# Reading a nanobody interface with ATP-dependent DNA helicase II

The nanobody in this study covered a patch of strands and neighbouring loops on ATP-dependent DNA helicase II from Actinomycetes. This surface mixed charged side chains with hydrophobic ones, including the phenylalanine, proline and leucine that end the target sequence, which may represent a single domain.

Target sequence: MKPPRAARRRHLPTSPFEPPPPAPPVKVFDVADRVTHDKYGLGRVTEVEAHAVLVDFGARTVRILAPYAKLFPL

Starting nanobody: QLQLVESGGGLVQAGGSLRLSCTASGSVSGMGWFRQGPGKEREFVASEKRGNGNTYYVDSVKGRFTISRDNAKNTLYLQMNSLKSEDTAVYYCAAFDLDGPNGPFHWGKGTRVTVSS

Modelled complex:
């Protein structure tokens, strides 16, 4: 059962329960993937979490949160 | 050693099109395009991910640029349409070889694209 799409019904002023919108193109990362980040440059994925990845950029490892707008797989 | 040779750059008017090519001398695992504009740091443009062929683009080129690969020619292409002056840069092909995620990252020499208004 898919949850209903957002905006099918009139939006309530505050709603702590709302199904997530349909997932448009989702970047999927695996451990060891080579990646580039707009700010941090070239890196390698070291861990994958449910909503984040850890990326080793050489000088430091950075936790990058979904939806990974500035992180691109290579 | 792995060599990457870009071609197809040139001078083009805004709104025009160019197709860049990058030919690799040997097998590569992943390939992508980067660019460095005047006074700017090198930035990611587009990639085709190893294994599944999925493509990725920086937001500023989505809908205008298309990456593709011809495995028979060992060549990566970047079709650039609706070019803007902001696209003026040296475009670099980049790849990493078959040694997997720990292998060295290789760069081509670059091909210059100039977009005049």
């Amino acid at each position: 059962m898919k949850p209903p799409r957002a905006a099918r019904r009139r939006h309530l002023p505050t709603s702590p329960f709302e199904p997530p919108p349909p997932a448009p193109p989702v970047k999927v990362f695996d451990v060891a993937d080579r990646v580039t980040h707009d700010k941090y440059g070239l890196g390698r994925v070291t861990e994958v979490e449910a909503h984040a990845v850890l990326v080793d950029f050489g000088a430091r490892t950075v936790r990058i949160l979904a939806p990974y707008a500035k992180l691109f797989p290579l | 050693q792995l060599q990457l040779v870009e071609s197809g750059g040139g001078l083009v008017q805004a709104g025009g099109s160019l197709r860049l090519s990058c030919t690799a001398s040997g097998s590569v695992s992943g390939m992508g395009w980067f660019r460095q504009g005047p006074g700017k740091e090198r930035e990611f443009v587009a990639s085709e991910k190893r294994g599944n062929g999925n493509t990725y683009y920086v937001d500023s080129v989505k809908g205008r640029f298309t990456i593709s690969r011809d495995n028979a020619k060992n060549t990566l292409y970047l079709q650039m349409n609706s070019l803007k002056s902001e696209d003026t840069a040296v475009y670099y092909c980049a790849a990493f070889d078959l040694d997997g995620p720990n292998g060295p990252f290789h760069w081509g020499k670059g091909t210059r694209v100039t977009v005049s208004s």

All structures and outcomes were computed rather than measured, with each effect judged by comparing predicted interfaces. Numbering runs sequentially along each chain and follows no antibody scheme.

At the start, binder F34 and F44 rested against target T36 and the end of the target chain, while binder S47, K49 and Y56 gathered around target P73. The nanobody's third complementarity-determining loop, CDR3, reached target R34, L42 and L74.

## 1. F105G

Computed against the starting design, F105G was strongly negative for binding. Binder F105, in CDR3, had packed against target L42 and L74, and with glycine there the model could not place the nanobody reliably. Glycine both removes the side chain and frees the backbone, so a loosened loop may have been responsible; the result did not establish a need for the ring.

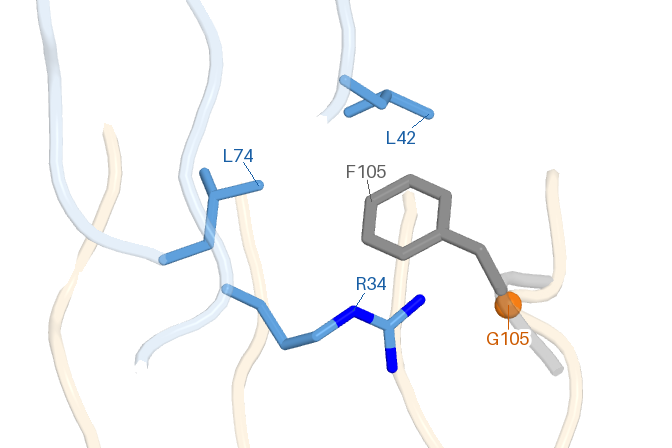
F105G laid onto the earlier pose, with the old side chain in gray, the new residue in orange and target R34, L42 and L74 in blue. Throughout, dashed lines are the polar contacts of just the one model drawn; the discussion ignores those that don't recur across predictions.

## 2. Y56L and G103L

Against the target, the variant with Y56L and G103L was predicted to perform far worse than the starting design. Binder Y56 had lain against target K27 and P73, and the backbone of binder G103 had hydrogen-bonded to target R34. No dependable binding arrangement emerged, and this comparison alone could not divide the blame between the substitutions.

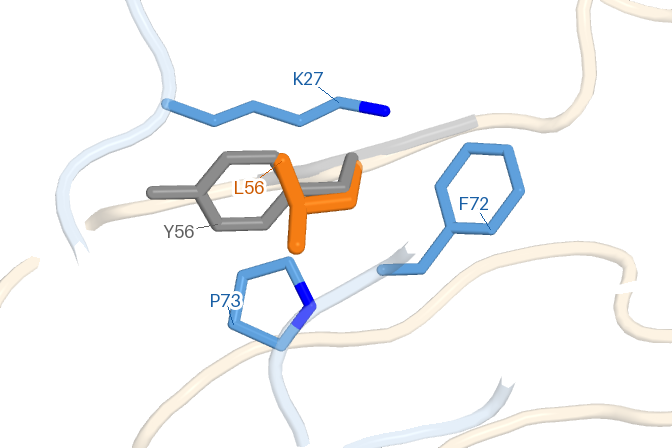
Y56L from the double variant, laid onto the earlier pose beside target K27, F72 and P73.

## 3. Y56L

Per the model, Y56L alone probably lowered affinity sharply. The pose again became uncertain, so this substitution sufficed for a large loss, leaving the effect of G103L unknown. A tyrosine ring offers a broad, flat face to a proline ring and a lysine's hydrocarbon stem. Branched leucine presumably could not cover target P73 and K27 in the same way.

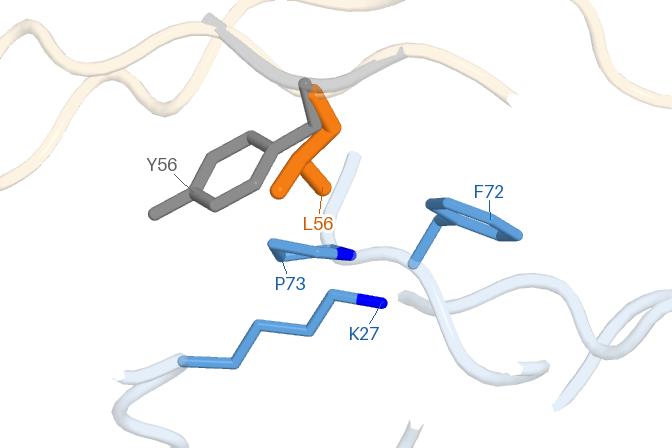
Y56L alone, laid onto the earlier pose beside target K27, F72 and P73.

## 4. R50V and G100K

In the computed comparison with the start, R50V with G100K was positive for binding. Binder position 50 only grazed target L74, as either arginine or valine. In CDR3, G100 had hardly reached target R34, whereas K100 hydrogen-bonded to it through the binder backbone. Elsewhere, binder F34 lost its packing with target L74, and binder K49 its hydrogen bond to the backbone of target V28.

The new bond may have helped seat the loop, but neither substitution was tested alone. Both were carried forward in the best design so far.

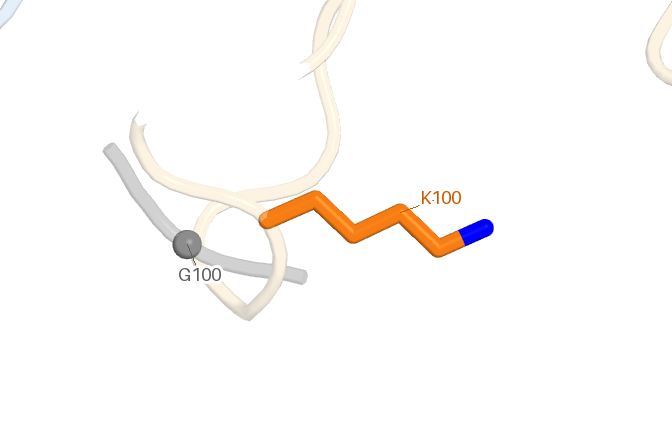
G100K in close-up, with no target residue near enough to be drawn.

## 5. K49Y

The K49Y variant was predicted to perform far worse than the best design so far. Binder K49 had formed a salt bridge with target D33 while packing against target P73, and with tyrosine the model found no convincing pose. Lysine pairs a flexible hydrocarbon stem with a positive tip, and a rigid, neutral ring probably could not fill both roles.

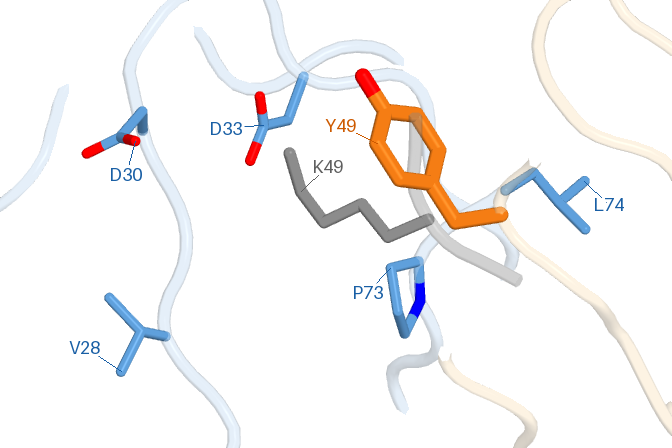
K49Y with target V28, D30, D33, P73 and L74.

## 6. F96N

According to the model, F96N probably cost a great deal of affinity. Binder F96, near the start of CDR3, had packed against target R34 and L74; with asparagine, the complex could not be placed with confidence. An aromatic ring can lie against both arginine and leucine, and a small polar amide likely offered too little of that surface.

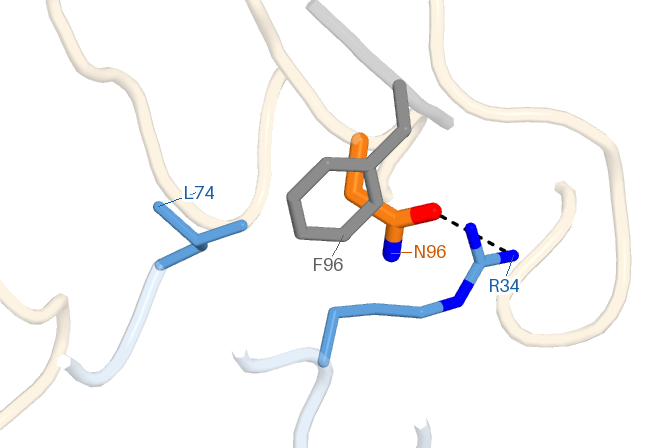
F96N with target R34 and L74.

## 7. S47I

Computed against the best design so far, S47I was strongly negative for binding. Binder S47 had hydrogen-bonded to the backbone of target P73 and nestled against target L74. The isoleucine variant had no reliable pose. Losing the hydroxyl and adding branched bulk so close to the target backbone could both have contributed.

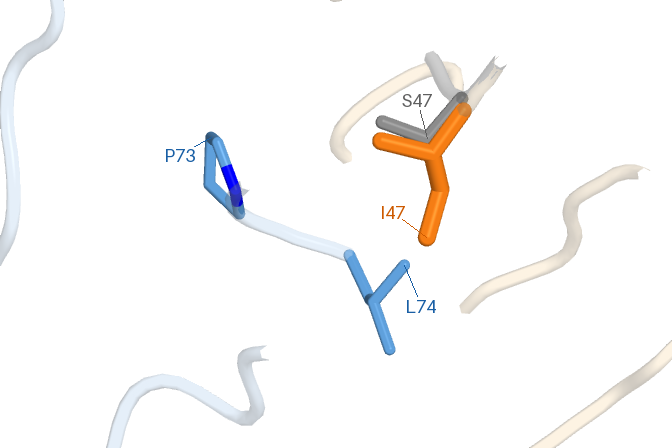
S47I laid onto the earlier pose, with target P73 and L74.

## 8. K49R

Against the target, the K49R variant performed worse in the prediction than the best design so far. Arginine kept the salt bridge to target D33, added one to target D30 and hydrogen-bonded to the backbone of target V28, but lost lysine's packing against target P73. That packing may have been worth more than the additions, since exposed polar groups must give up water to pair with each other.

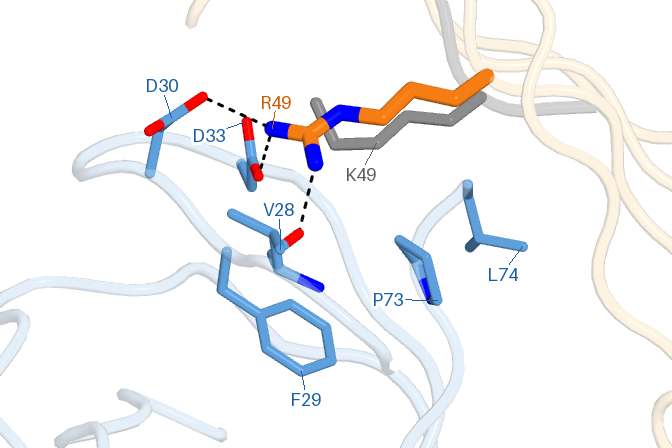
K49R with target V28, F29, D30, D33, P73 and L74.

## 9. K49G

Per the model, K49G probably lowered affinity. Glycine gave up the contacts with target D33 and P73, merely brushing target L74, and the pose shifted. Binder F34 moved from target T36 to G41 and L42, binder F44 left target T36 and F72, and binder S29 gained a hydrogen bond to target R34. Together with the tyrosine and arginine results, this suggested that lysine's combination of charge and shape helped hold the nanobody in register.

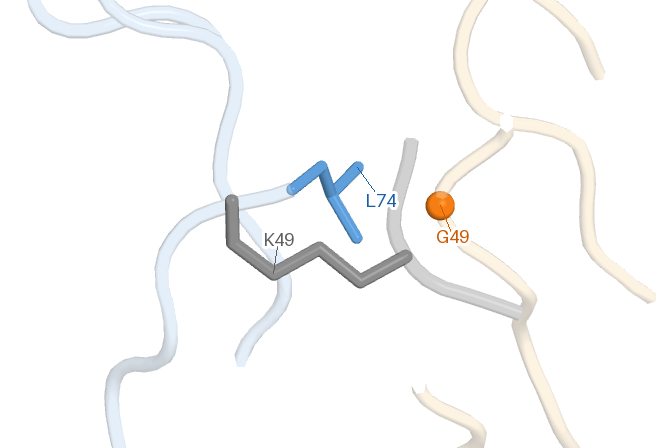
K49G near target L74, with the old binder laid onto the new pose.

## 10. V50I

The computed effect of V50I was about flat for binding. Like valine, isoleucine at this binder position scarcely touched target L74, so the extra carbon apparently found little to do. The backbone hydrogen bond from binder G103 to target R34 disappeared without an evident penalty. Valine was retained.

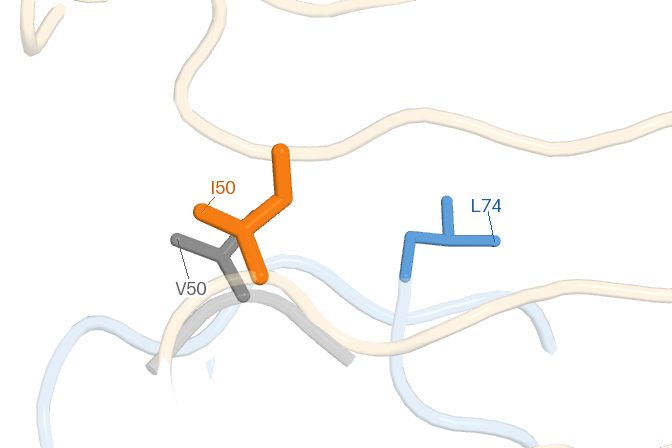
V50I beside target L74.

## 11. G103E

The G103E variant was predicted to outperform the best design so far. Binder G103 had made a backbone hydrogen bond to target R34, while E103 only skimmed that residue. Elsewhere, binder V50 gained a backbone-to-backbone hydrogen bond with target L74.

A glutamate near an arginine invites the assumption of a salt bridge, but none appeared. Longer-range attraction or a small reseating of the nanobody may explain the gain. G103E was carried forward.

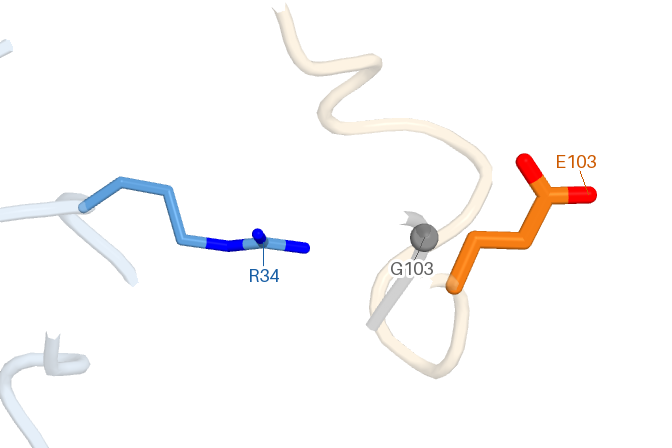
G103E beside target R34.

## 12. P101G

The model indicated that P101G probably reduced affinity severely. Binder P101 had hydrogen-bonded through its backbone to target R34, and the glycine variant yielded no trustworthy pose. Glycine still has a backbone carbonyl, but it permits many more conformations, so CDR3 may have stopped presenting that group consistently.

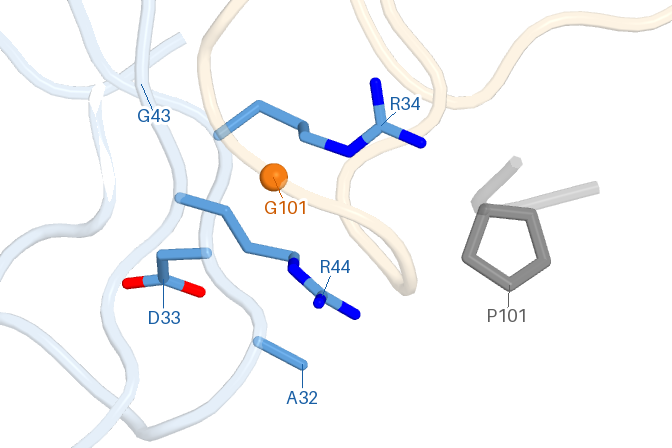
P101G laid onto the earlier pose, with target A32, D33, R34, G43 and R44.

## 13. S47W and F96D

Computed against the best design so far, S47W with F96D was strongly negative for binding. Binder W47 still packed against target L74 but lost serine's hydrogen bond to the backbone of target P73. Binder D96 exchanged packing with target R34 and L74 for a salt bridge to R34.

Binder E103 gained a backbone hydrogen bond to target R34, but binder K49 lost target D33 and P73, and binder V50 lost its bond to target L74. Tryptophan may have crowded the target's chain end, or aspartate may have supplied too little packing surface; their shares could not be separated.

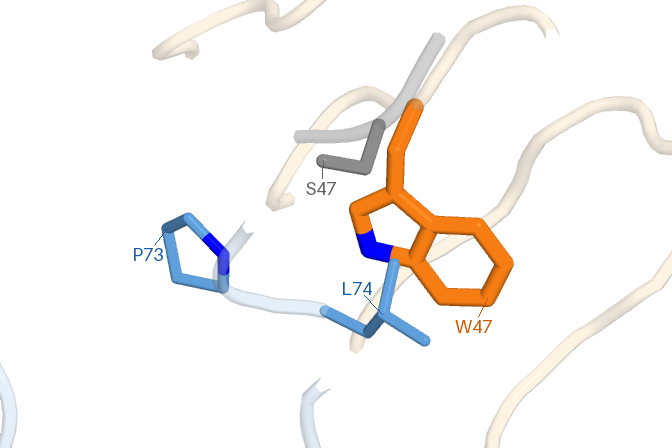
S47W with target P73 and L74.

## 14. K49R and V50W

Against the target, the variant with K49R and V50W was predicted to fare far worse than the best design so far. Binder K49 had engaged target D33 and P73, and binder V50 had paired its backbone with that of target L74. The new complex was too uncertain to interpret. K49R had already been unfavorable in an earlier background, and a bulky neighbour may have compounded the problem, though V50W was never tested alone.

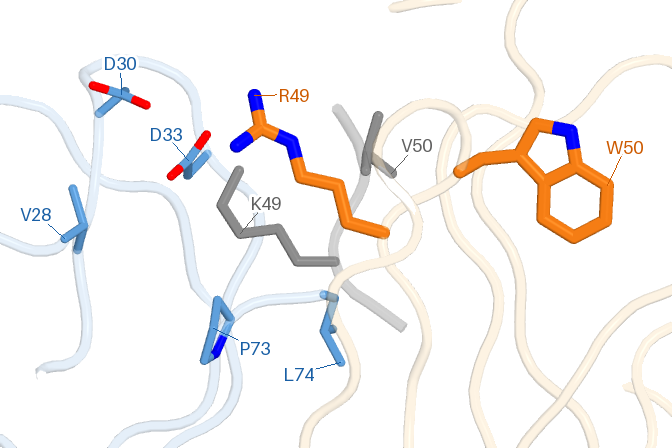
K49R and V50W laid onto the earlier pose, with target V28, D30, D33, P73 and L74.

## 15. L98Y and K100Y

Per the model, L98Y with K100Y probably lowered affinity by a wide margin. Binder L98 had lightly touched target A32 and R34, and Y98 packed against R34. Binder K100 by now made only glancing contact with target R34, as did its tyrosine replacement. These contacts did not explain the loss.

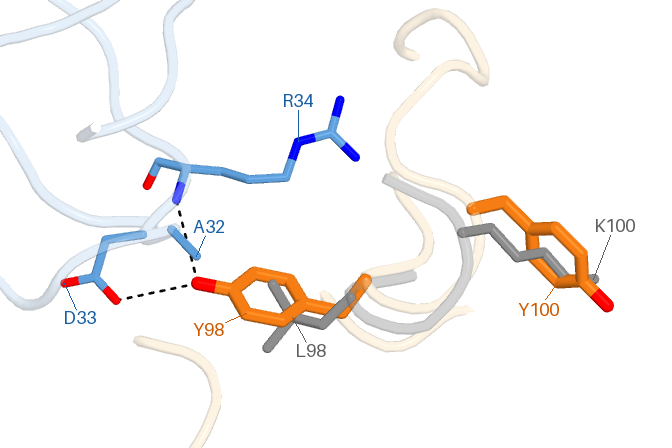
L98Y and K100Y with target A32, D33 and R34.

## 16. F105A

Compared with the best design so far, F105A was computed to be positive for binding. Binder F105 had packed against target R34, L42 and L74, whereas alanine just reached L42. Its neighbours adjusted: binder F96 gained packing with target L42, and binder K49 with target L74, while binder F44 and F96 both left L74.

Removing the ring may have let the surfaces settle differently, with alanine restraining the backbone in a way glycine had not. That reading is tentative because F105G was made in a different background. F105A was carried forward.

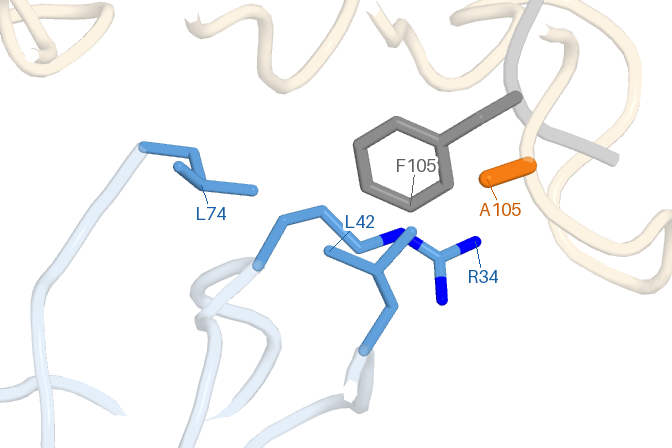
F105A with target R34, L42 and L74.

## 17. P101A

The P101A variant was predicted to perform roughly on par with the best design so far. Binder P101 now made backbone hydrogen bonds to target R34 and R44, and alanine preserved them. Set beside P101G, this suggested that the position needed some backbone restraint, which alanine could supply without a ring. Proline was retained.

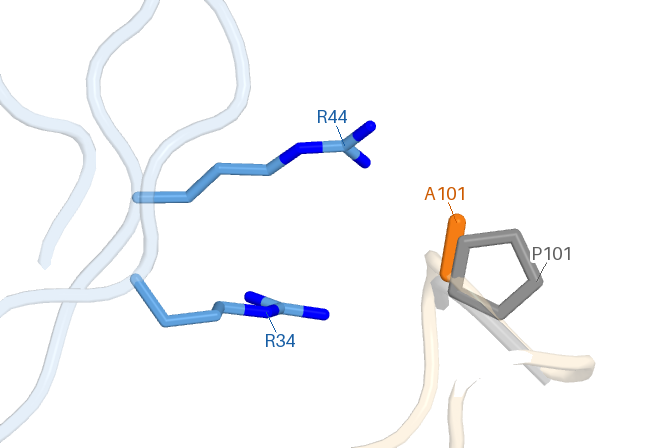
P101A with target R34 and R44.

## 18. G32Q

According to the model, G32Q probably weakened binding greatly. Binder G32 had hardly met target L74, and glutamine packed against it, as binder F44 and F96 did once more. Binder E103 also gained a backbone hydrogen bond to target R34.

However, binder F34 lost its packing with target L42, and target L74 lost both its packing with binder K49 and its backbone bond to binder V50. Glycine may have left room that the terminal leucine needed to sit favorably. G32Q was not kept.

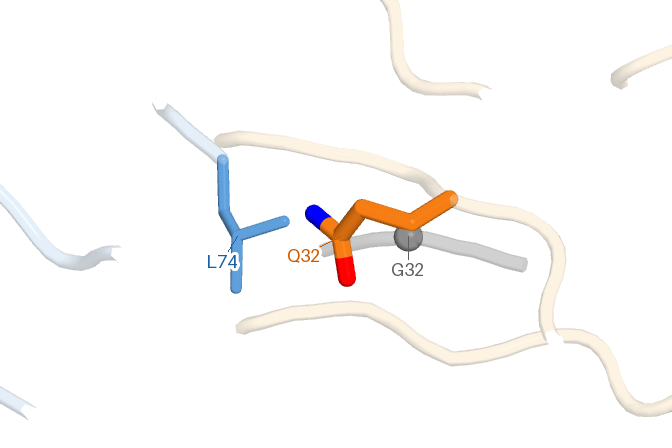
G32Q beside target L74.

## The final design and what the target wants

The best design overall was variant 16, which carried R50V, G100K, G103E and F105A. It was predicted to bind far better than the start, and its interface was modelled with confidence.

Final nanobody: QLQLVESGGGLVQAGGSLRLSCTASGSVSGMGWFRQGPGKEREFVASEKVGNGNTYYVDSVKGRFTISRDNAKNTLYLQMNSLKSEDTAVYYCAAFDLDKPNEPAHWGKGTRVTVSS

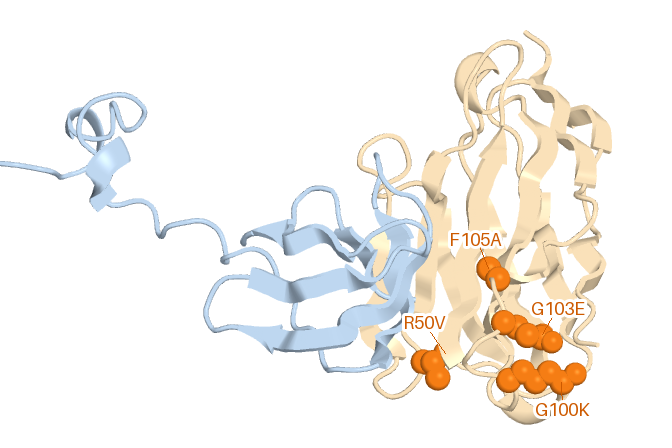
The whole final complex, with the target in pale blue, the binder in pale orange and side chains that differ from the start as orange spheres.

The predictions favored a close fit around target P73 and L74. On the binder, that meant a small hydrogen-bonding serine at 47, an aromatic tyrosine at 56, and a lysine at 49 that packed there while pairing with target D33. Binder position 50 contributed through its backbone and had accepted valine or isoleucine, while glycine was preferred to glutamine at 32.

Across the strands, the favored design laid binder F34, F44, F96 and W107 over the surface formed by target R34, T36, L42 and F72, although only F96 among these was varied. In CDR3, the predictions favored proline or alanine at 101 to present the backbone to target R34 and R44, glutamate at 103, and alanine at 105. Lysine at 100 was supported only jointly with valine at 50.

The predictions argued against glycine at binder positions 101 and 105, bulk at 32 or 47, small polar residues at 96, leucine at 56, paired tyrosines at 98 and 100, and every replacement tried for K49. Added salt bridges or packing did not reliably improve predicted binding, particularly when the fit around the end of the target chain was disturbed.